Side-chain replacements in an antibody designed against a helix-turn-helix protein

The starting design was an antibody Fv modelled against the C-terminal region of a helix-turn-helix protein from Carnobacteriaceae. Every structure and binding outcome described here was computed, not measured.

Target sequence: MFSEKLKDLRKRTKKNQEEVANDLGLTRSNYSHFENGRNQPDNETLVKLANYYNVTTDYLLGHDVPDWATQEDIIDLEEMLNSNVNMAYGGENLTEEEKQRVKDVLTGIFWEKIKDRKK

Starting design: VH: EVQLVQSGAEVKKPGESLKISCKGSGYDRDLTVIGWVRQMPGKGLEWMGIIGPSLSLITYSPSFQGQVTISADKSITTAYLQWSSLKASDTAMYYCARRIAQGGIGFDYWGQGTLVTVSS VL: DIVMTQTPLSSPVTLGQPASISCRSSQSVVYSHGRKHLSWLQQRPGQPPRLLIYKGSDRFSGVPDRFSGSGAGTDFTLKISRVEAEDVGVYYCMQDLLPLVTFGGGTKVEIK

This is the structural model for those sequences.
Amino acid sequence: MFSEKLKDLRKRTKKNQEEVANDLGLTRSNYSHFENGRNQPDNETLVKLANYYNVTTDYLLGHDVPDWATQEDIIDLEEMLNSNVNMAYGGENLTEEEKQRVKDVLTGIFWEKIKDRKK
Amino acid sequence: EVQLVQSGAEVKKPGESLKISCKGSGYDRDLTVIGWVRQMPGKGLEWMGIIGPSLSLITYSPSFQGQVTISADKSITTAYLQWSSLKASDTAMYYCARRIAQGGIGFDYWGQGTLVTVSS
Amino acid sequence: DIVMTQTPLSSPVTLGQPASISCRSSQSVVYSHGRKHLSWLQQRPGQPPRLLIYKGSDRFSGVPDRFSGSGAGTDFTLKISRVEAEDVGVYYCMQDLLPLVTFGGGTKVEIK
Repeated sequence: MFSEKLKDLRKRTKKNQEEVANDLGLTRSNYSHFENGRNQPDNETLVKLANYYNVTTDYLLGHDVPDWATQEDIIDLEEMLNSNVNMAYGGENLTEEEKQRVKDVLTGIFWEKIKDRKK
Repeated sequence: EVQLVQSGAEVKKPGESLKISCKGSGYDRDLTVIGWVRQMPGKGLEWMGIIGPSLSLITYSPSFQGQVTISADKSITTAYLQWSSLKASDTAMYYCARRIAQGGIGFDYWGQGTLVTVSS
Repeated sequence: DIVMTQTPLSSPVTLGQPASISCRSSQSVVYSHGRKHLSWLQQRPGQPPRLLIYKGSDRFSGVPDRFSGSGAGTDFTLKISRVEAEDVGVYYCMQDLLPLVTFGGGTKVEIK
């Protein structure tokens, strides 16, 4: 997730790993290990990566948050998800697996609709 | 404009069934919760339950669990409140209200109400 | 369930004078990210409820600025700075930490 997102973001810049590492003040080896999943960045380096690629740290951590989303959008999503997983379908409580499926479906719908409203 | 239009007043006898409706228009219903509220004559507001967005998930207030059925059509355009066997104590005004999943606004638009009278 | 307790039950007020309505919740109505799930509703005689204040202090569209909300945690207040004849009715606080919603018992505002 994190490593895959970094690779995708770098490919969009059309830079190789050495060029990105140099821009960030990292060795090529350190940057390469982030993309290959061998190492995780500390918090300072995570912020540097997010700023470099013009994305949020939540996006990099694989929370499935679009890069255009505001903090208010994230709060709205969290509240919608929490309220819905506590609802019962037909009067029966949801299992943890069913709760996760509800979250996944509603997350997709939410970002699609909010994206349409920002156009 | 946002509107919630409820079905008309009902006069029923004990033991009869009833289904009342709340039709929403002027907004995107995919991210919308519809709630039902009872107001007995001269009394305050009582929350009955809600039906959630897109997946029609339902939560009843404990006082109303098993007493009524909340549902919606497939388009989630219209929400319903239903009794299988009315009692005289069901005599009340019933409101629907909507909440969207944006901006923390809460239940911003309310229906006009449906008066249900149950008497022998 | 979160119990919402309103005081006073009745508030007779002289036209042009202020009114203040208190609402206390049995548990915090503030979500972990700081959003307050406390609303104030007005119900005029013979009418459905309408939203006045949300998030504790934000006025809904079309609500006059003589209405203001304040508070945090479990204690919230609705104020009407100068009561007008059209303000007669019952006011409810409401918490909407979904999926459970509860109302206060209501406060009747009337003109002396």

Residues are numbered sequentially along each chain, not by an antibody scheme. The light chain's first binding loop faced an acidic helix carrying target Glu72, Asp76 and Glu79. The heavy chain's first and third loops reached target Lys113 and Arg117, while its second lay against target Val102, Leu106 and the loop from Met87 to Tyr89. Each mutant was made from and compared with the reference, meaning the best design so far, initially this one.

1. The first mutant had alanine in place of light Arg35, and predicted binding dropped sharply. The arginine had formed salt bridges with target Glu72, Asp76 and Glu79 and rested against Ile75. The mutant could not be placed reliably, plausibly because alanine has neither the charge nor the reach to engage that acidic cluster.

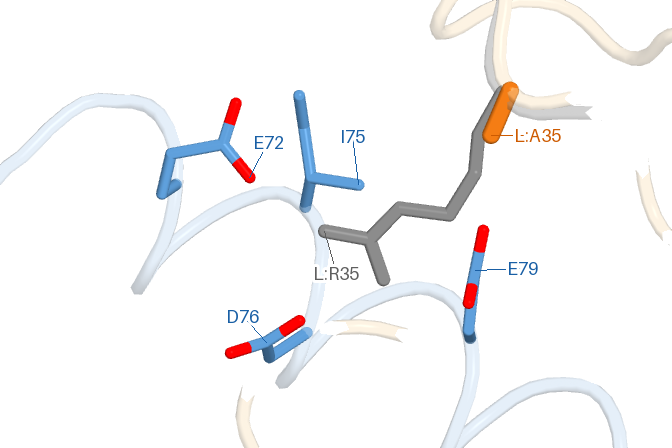
Alanine (orange) in place of light Arg35 (gray), overlaid on the reference pose, with target Glu72, Ile75, Asp76 and Glu79 in blue. In every panel, a dashed line is a polar contact in that particular model; the text follows the consensus of the predictions, so the two can differ.

2. Next to the reference, the mutant with leucine in place of heavy Val33 was predicted to bind worse. Valine had made no consistent target contact, and the mutant's position was uncertain, so the contacts did not explain the loss.

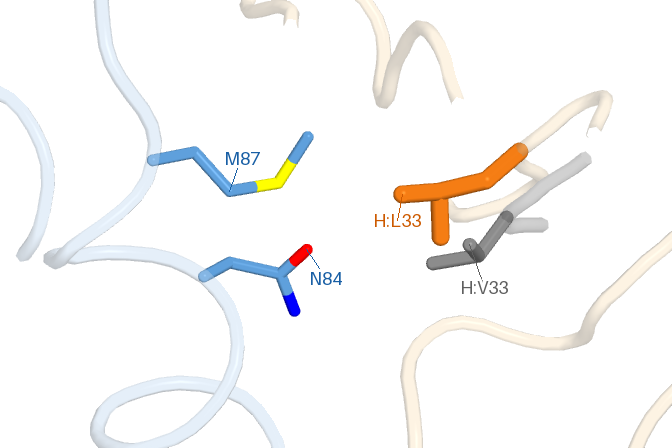
Leucine in place of heavy Val33, with target Asn84 and Met87.

3. Applied to the reference, histidine in place of heavy Gly103 disfavored modelled binding. The backbone hydrogen bond to target Asp76 survived, but light His33 lost its packing and hydrogen bond with target Glu79, while light His37 settled against that glutamate. Adding a side chain may have disturbed the neighboring light-chain loop.

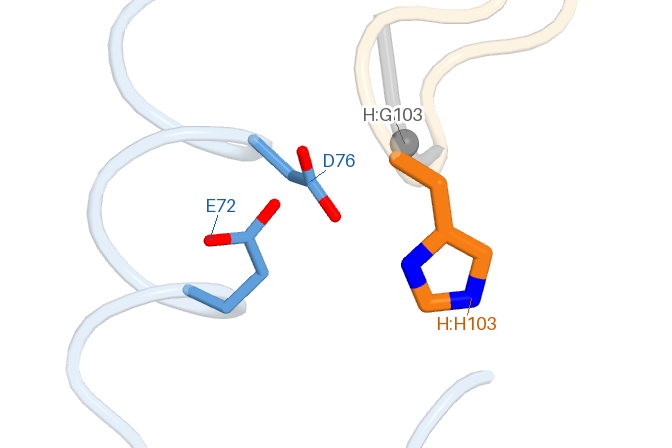
Histidine in place of heavy Gly103, with target Glu72 and Asp76.

4. Isoleucine in place of light His33 amounted to a downgrade in predicted binding. Histidine had lain against target Ile75 and Glu79, hydrogen-bonding to the latter, whereas isoleucine touched Gln71 instead. A branched aliphatic group perhaps fitted this surface less well than a flat, polar ring.

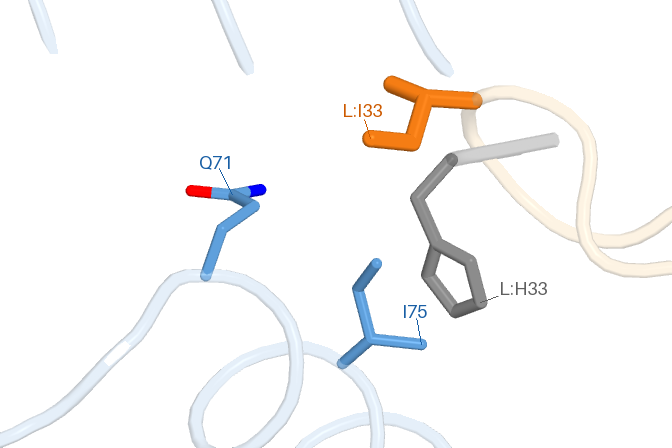
Isoleucine in place of light His33, with target Gln71 and Ile75 and the reference overlaid on the mutant's pose.

5. With tyrosine in place of heavy Asp28, tryptophan in place of heavy Asp30, tryptophan in place of heavy Leu55 and asparagine in place of heavy Ala101, computed binding fell steeply. Both aspartates had paired with target Lys113, the leucine had met Val102 and Leu106, and the alanine had touched Met80. No dependable pose emerged. Lost charge pairing and crowding were both plausible causes, but no replacement could be singled out.

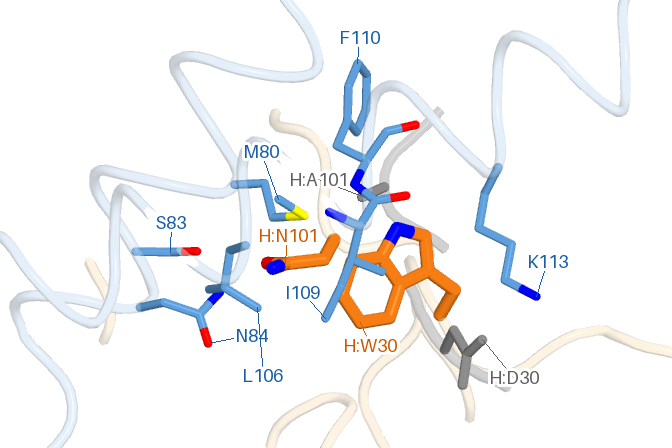
Tryptophan in place of heavy Asp30 and asparagine in place of heavy Ala101, overlaid on the reference pose, with target residues including Met80 and Lys113.

6. Compared with the reference, a mutant with phenylalanine in place of heavy Ile58, aspartate in place of heavy Gln102, asparagine in place of light His37 and glycine in place of light Leu98 was expected to bind far worse. The first three original residues had hydrogen-bonded to target Ala88 (through the backbone), Arg117 and Glu79 respectively, and the leucine had touched Ser83. The mutant's placement was unresolved, though its shorter side chains may have left several partners out of reach.

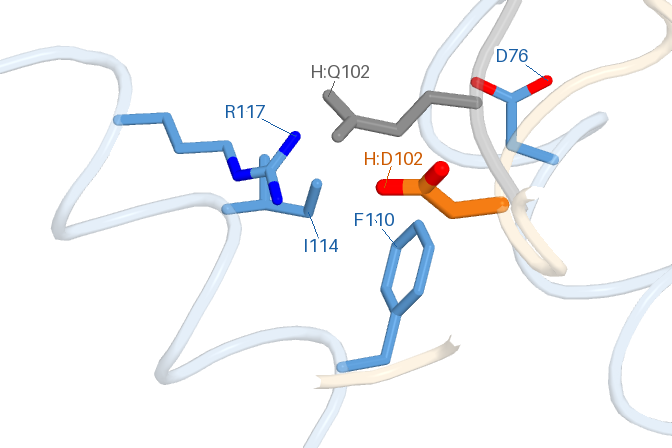
Aspartate in place of heavy Gln102, overlaid on the reference pose, with target Asp76, Phe110, Ile114 and Arg117.

7. Together, arginine in place of heavy Leu31, alanine in place of heavy Val33, methionine in place of heavy Ile50 and arginine in place of heavy Ser54 strongly disfavored predicted binding. The leucine had rested on target Phe110 and Lys113, the isoleucine on Met87, and the serine had grazed Ile109. No trustworthy arrangement was found. Two new positive charges may have been unwelcome on a greasy surface beside a lysine.

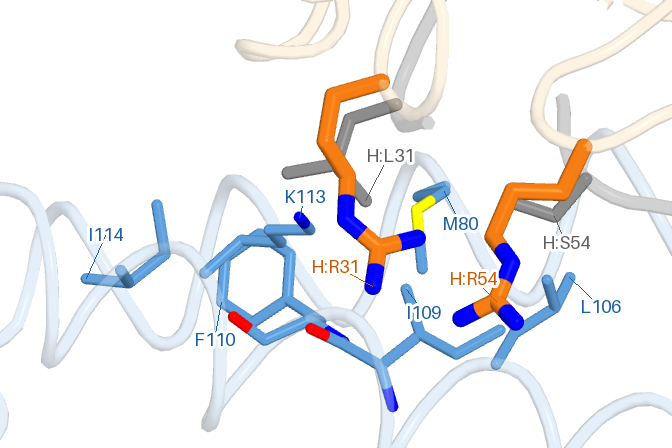
Arginines in place of heavy Leu31 and Ser54, overlaid on the reference pose, with target residues including Ile109, Phe110 and Lys113.

8. Isoleucine in place of heavy Leu31, glycine in place of heavy Pro53, alanine in place of heavy Ser54 and phenylalanine in place of heavy Arg99 added up to a large downgrade in modelled binding. Of the original residues, only the leucine had made substantial target contact, and the mutant had no reliable pose. The contacts therefore explained little, although exchanging rigid proline for flexible glycine could have loosened the second heavy loop.

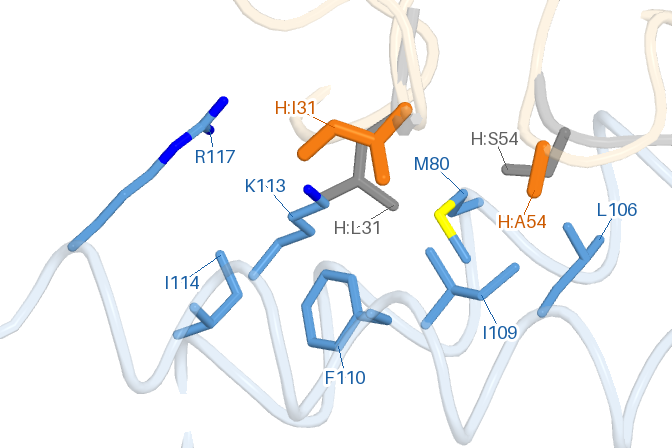
Isoleucine in place of heavy Leu31 and alanine in place of heavy Ser54, with target residues including Ile109, Phe110 and Lys113.

9. The next mutant carried leucine in place of heavy Ile50, tyrosine in place of heavy Leu55, alanine in place of heavy Gly103 and lysine in place of light Arg35; binding dropped greatly, according to the model. These positions had engaged target Met87, the Val102 and Leu106 patch, and the acidic helix. New contacts could not be assigned. Lysine kept the charge but may have bridged several carboxylates less readily than arginine's broad guanidinium group, an effect not tested alone.

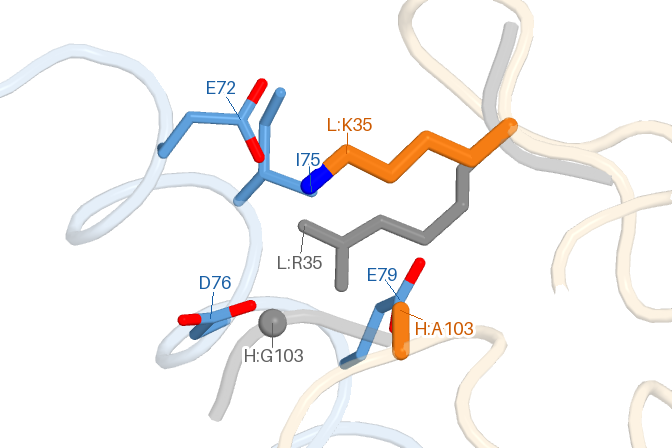
Lysine in place of light Arg35 and alanine in place of heavy Gly103, overlaid on the reference pose, with target Glu72, Ile75, Asp76 and Glu79.

10. Beside the reference, a mutant with glutamate in place of heavy Asp28, glycine in place of heavy Asp30, phenylalanine in place of heavy Val33 and lysine in place of heavy Ser56 was predicted to bind much worse. One of the two acids paired with target Lys113 was gone, as was the serine that had brushed Tyr89. Weaker charge pairing may have contributed, but without a secure pose the cause stayed open.

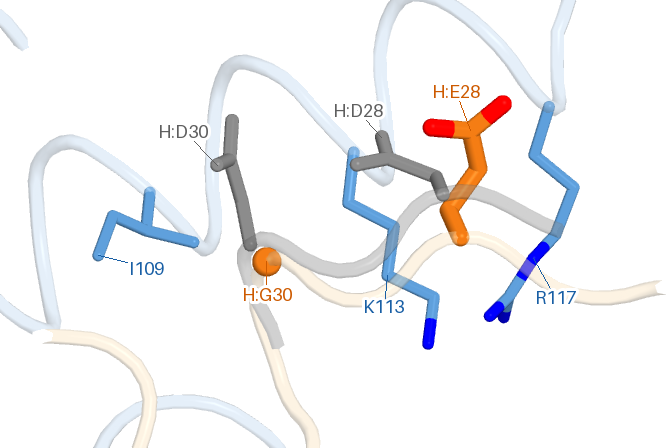
Glutamate in place of heavy Asp28 and glycine in place of heavy Asp30, with target Ile109, Lys113 and Arg117.

11. Together, glutamate in place of heavy Asp30, tyrosine in place of heavy Val33, tyrosine in place of heavy Gln102 and asparagine in place of light Pro99 favored predicted binding, and this mutant became the reference. Heavy Glu30 kept the salt bridge to target Lys113 and also reached Ile109. Heavy Tyr33 hydrogen-bonded to target Asn84. Heavy Tyr102 gave up a hydrogen bond to target Arg117 but lay against Asp76, Ile114 and Arg117. Light Asn99 touched target Ser83, whereas proline had met Asn86 and Met87. Elsewhere, heavy Leu31 gained target Ile114, light Leu98 moved from target Ser83 to Asn82, and light His33 let go of target Glu79, so that contact appeared dispensable here. The longer side chains probably filled out the interface, though none could be credited alone.

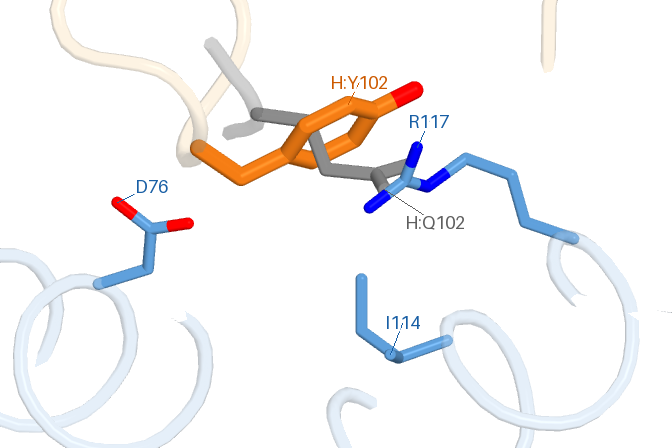
Tyrosine in place of heavy Gln102, with target Asp76, Ile114 and Arg117.

12. Tyrosine in place of light His33 was roughly neutral for computed binding and was not carried forward. In the new reference, histidine touched target Arg12 and Ile75, and tyrosine retained only Ile75. Given isoleucine's earlier result, a flat ring against target Ile75 may have been what mattered.

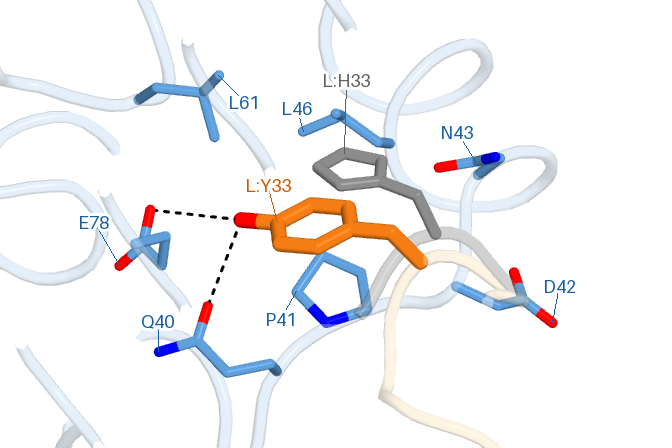
Tyrosine in place of light His33, with the reference overlaid on the mutant's pose and target residues including Gln40, Asp42, Leu61 and Glu78.

13. With glutamate in place of heavy Leu31, predicted binding fell sharply. Leucine had nestled against target Phe110, Lys113 and Ile114, whereas glutamate formed a salt bridge with Arg117. Heavy Asp28 and Glu30 also lost their packing on that helix. The new charge pair apparently could not repay the loss of hydrophobic contact.

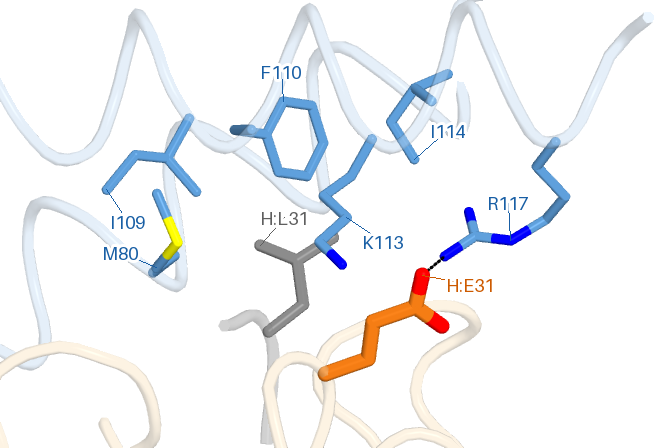
Glutamate in place of heavy Leu31, with target residues including Phe110, Lys113, Ile114 and Arg117.

14. Next to the reference, the mutant with threonine in place of heavy Ile58 was predicted to bind better, and it became the new reference. Both residues made the same backbone-to-backbone hydrogen bond with target Ala88, so the contacts did not account for the gain.

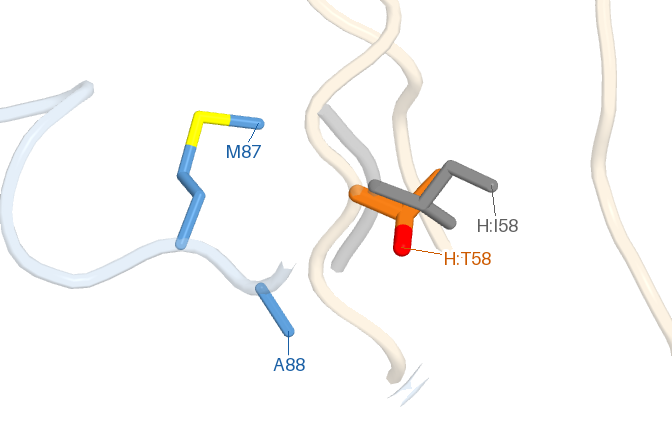
Threonine in place of heavy Ile58, with target Met87 and Ala88.

15. Applied to that reference, phenylalanine in place of heavy Gly52 favored modelled binding and was kept. Glycine had only skimmed target Met87, while the ring pressed against Asn84, Met87 and Leu106. Heavy Tyr33 gained packing with target Asn84 and Met87, and heavy Ser56 with target Tyr89, although heavy Leu57 lost target Val102. The ring probably filled a largely nonpolar gap.

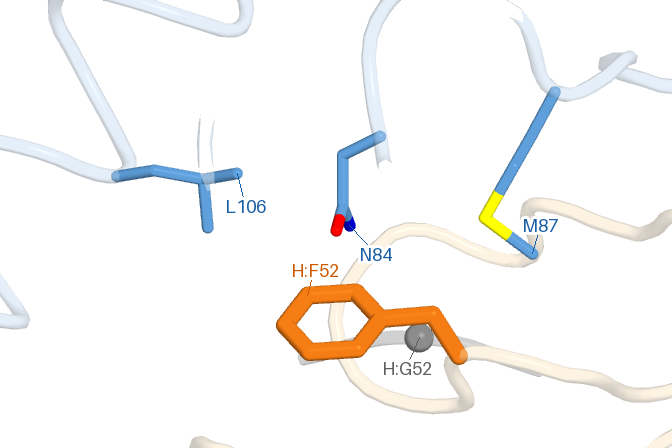
Phenylalanine in place of heavy Gly52, with target Asn84, Met87 and Leu106.

Mutant 15 ranked best overall, with a confidently modelled interface and far better predicted binding than the start. It carried the replacements heavy Glu30, Tyr33, Phe52, Thr58 and Tyr102, and light Asn99.

Final design: VH: EVQLVQSGAEVKKPGESLKISCKGSGYDRELTYIGWVRQMPGKGLEWMGIIFPSLSLTTYSPSFQGQVTISADKSITTAYLQWSSLKASDTAMYYCARRIAYGGIGFDYWGQGTLVTVSS VL: DIVMTQTPLSSPVTLGQPASISCRSSQSVVYSHGRKHLSWLQQRPGQPPRLLIYKGSDRFSGVPDRFSGSGAGTDFTLKISRVEAEDVGVYYCMQDLLNLVTFGGGTKVEIK

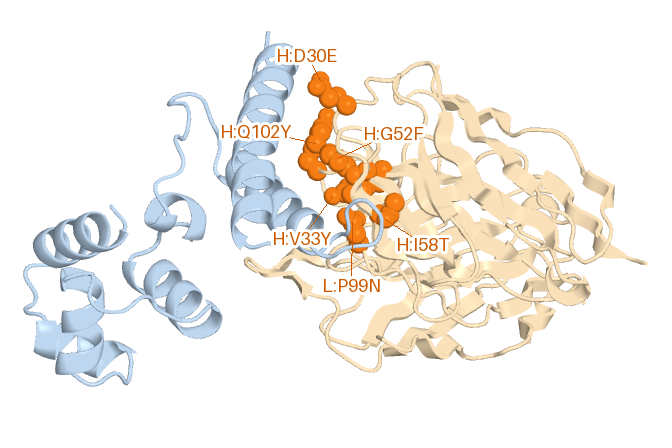
The final complex, with the target pale blue, the binder pale orange and side chains that differ from the start as orange spheres.

The predictions favored a binder that answered two oppositely charged target patches and covered the hydrophobic surface nearby. For target Glu72, Asp76 and Glu79, that meant arginine at light 35, supported by light His37 and Lys55, with a flat ring at light 33 and glycine at heavy 103. For target Lys113, it meant acids at heavy 28 and 30. Hydrophobic coverage came from heavy Leu31 on target Phe110, heavy Phe52 on target Met87 and Leu106, and the leucines at heavy 55 and 57. Threonine was preferred to isoleucine at heavy 58, while heavy Glu30, Tyr33 and Tyr102 and light Asn99 were supported only as a group.

The predictions argued most clearly against stripping away light Arg35 or putting an acid at heavy 31, and less strongly against histidine at heavy 103, leucine at heavy 33 and isoleucine at light 33.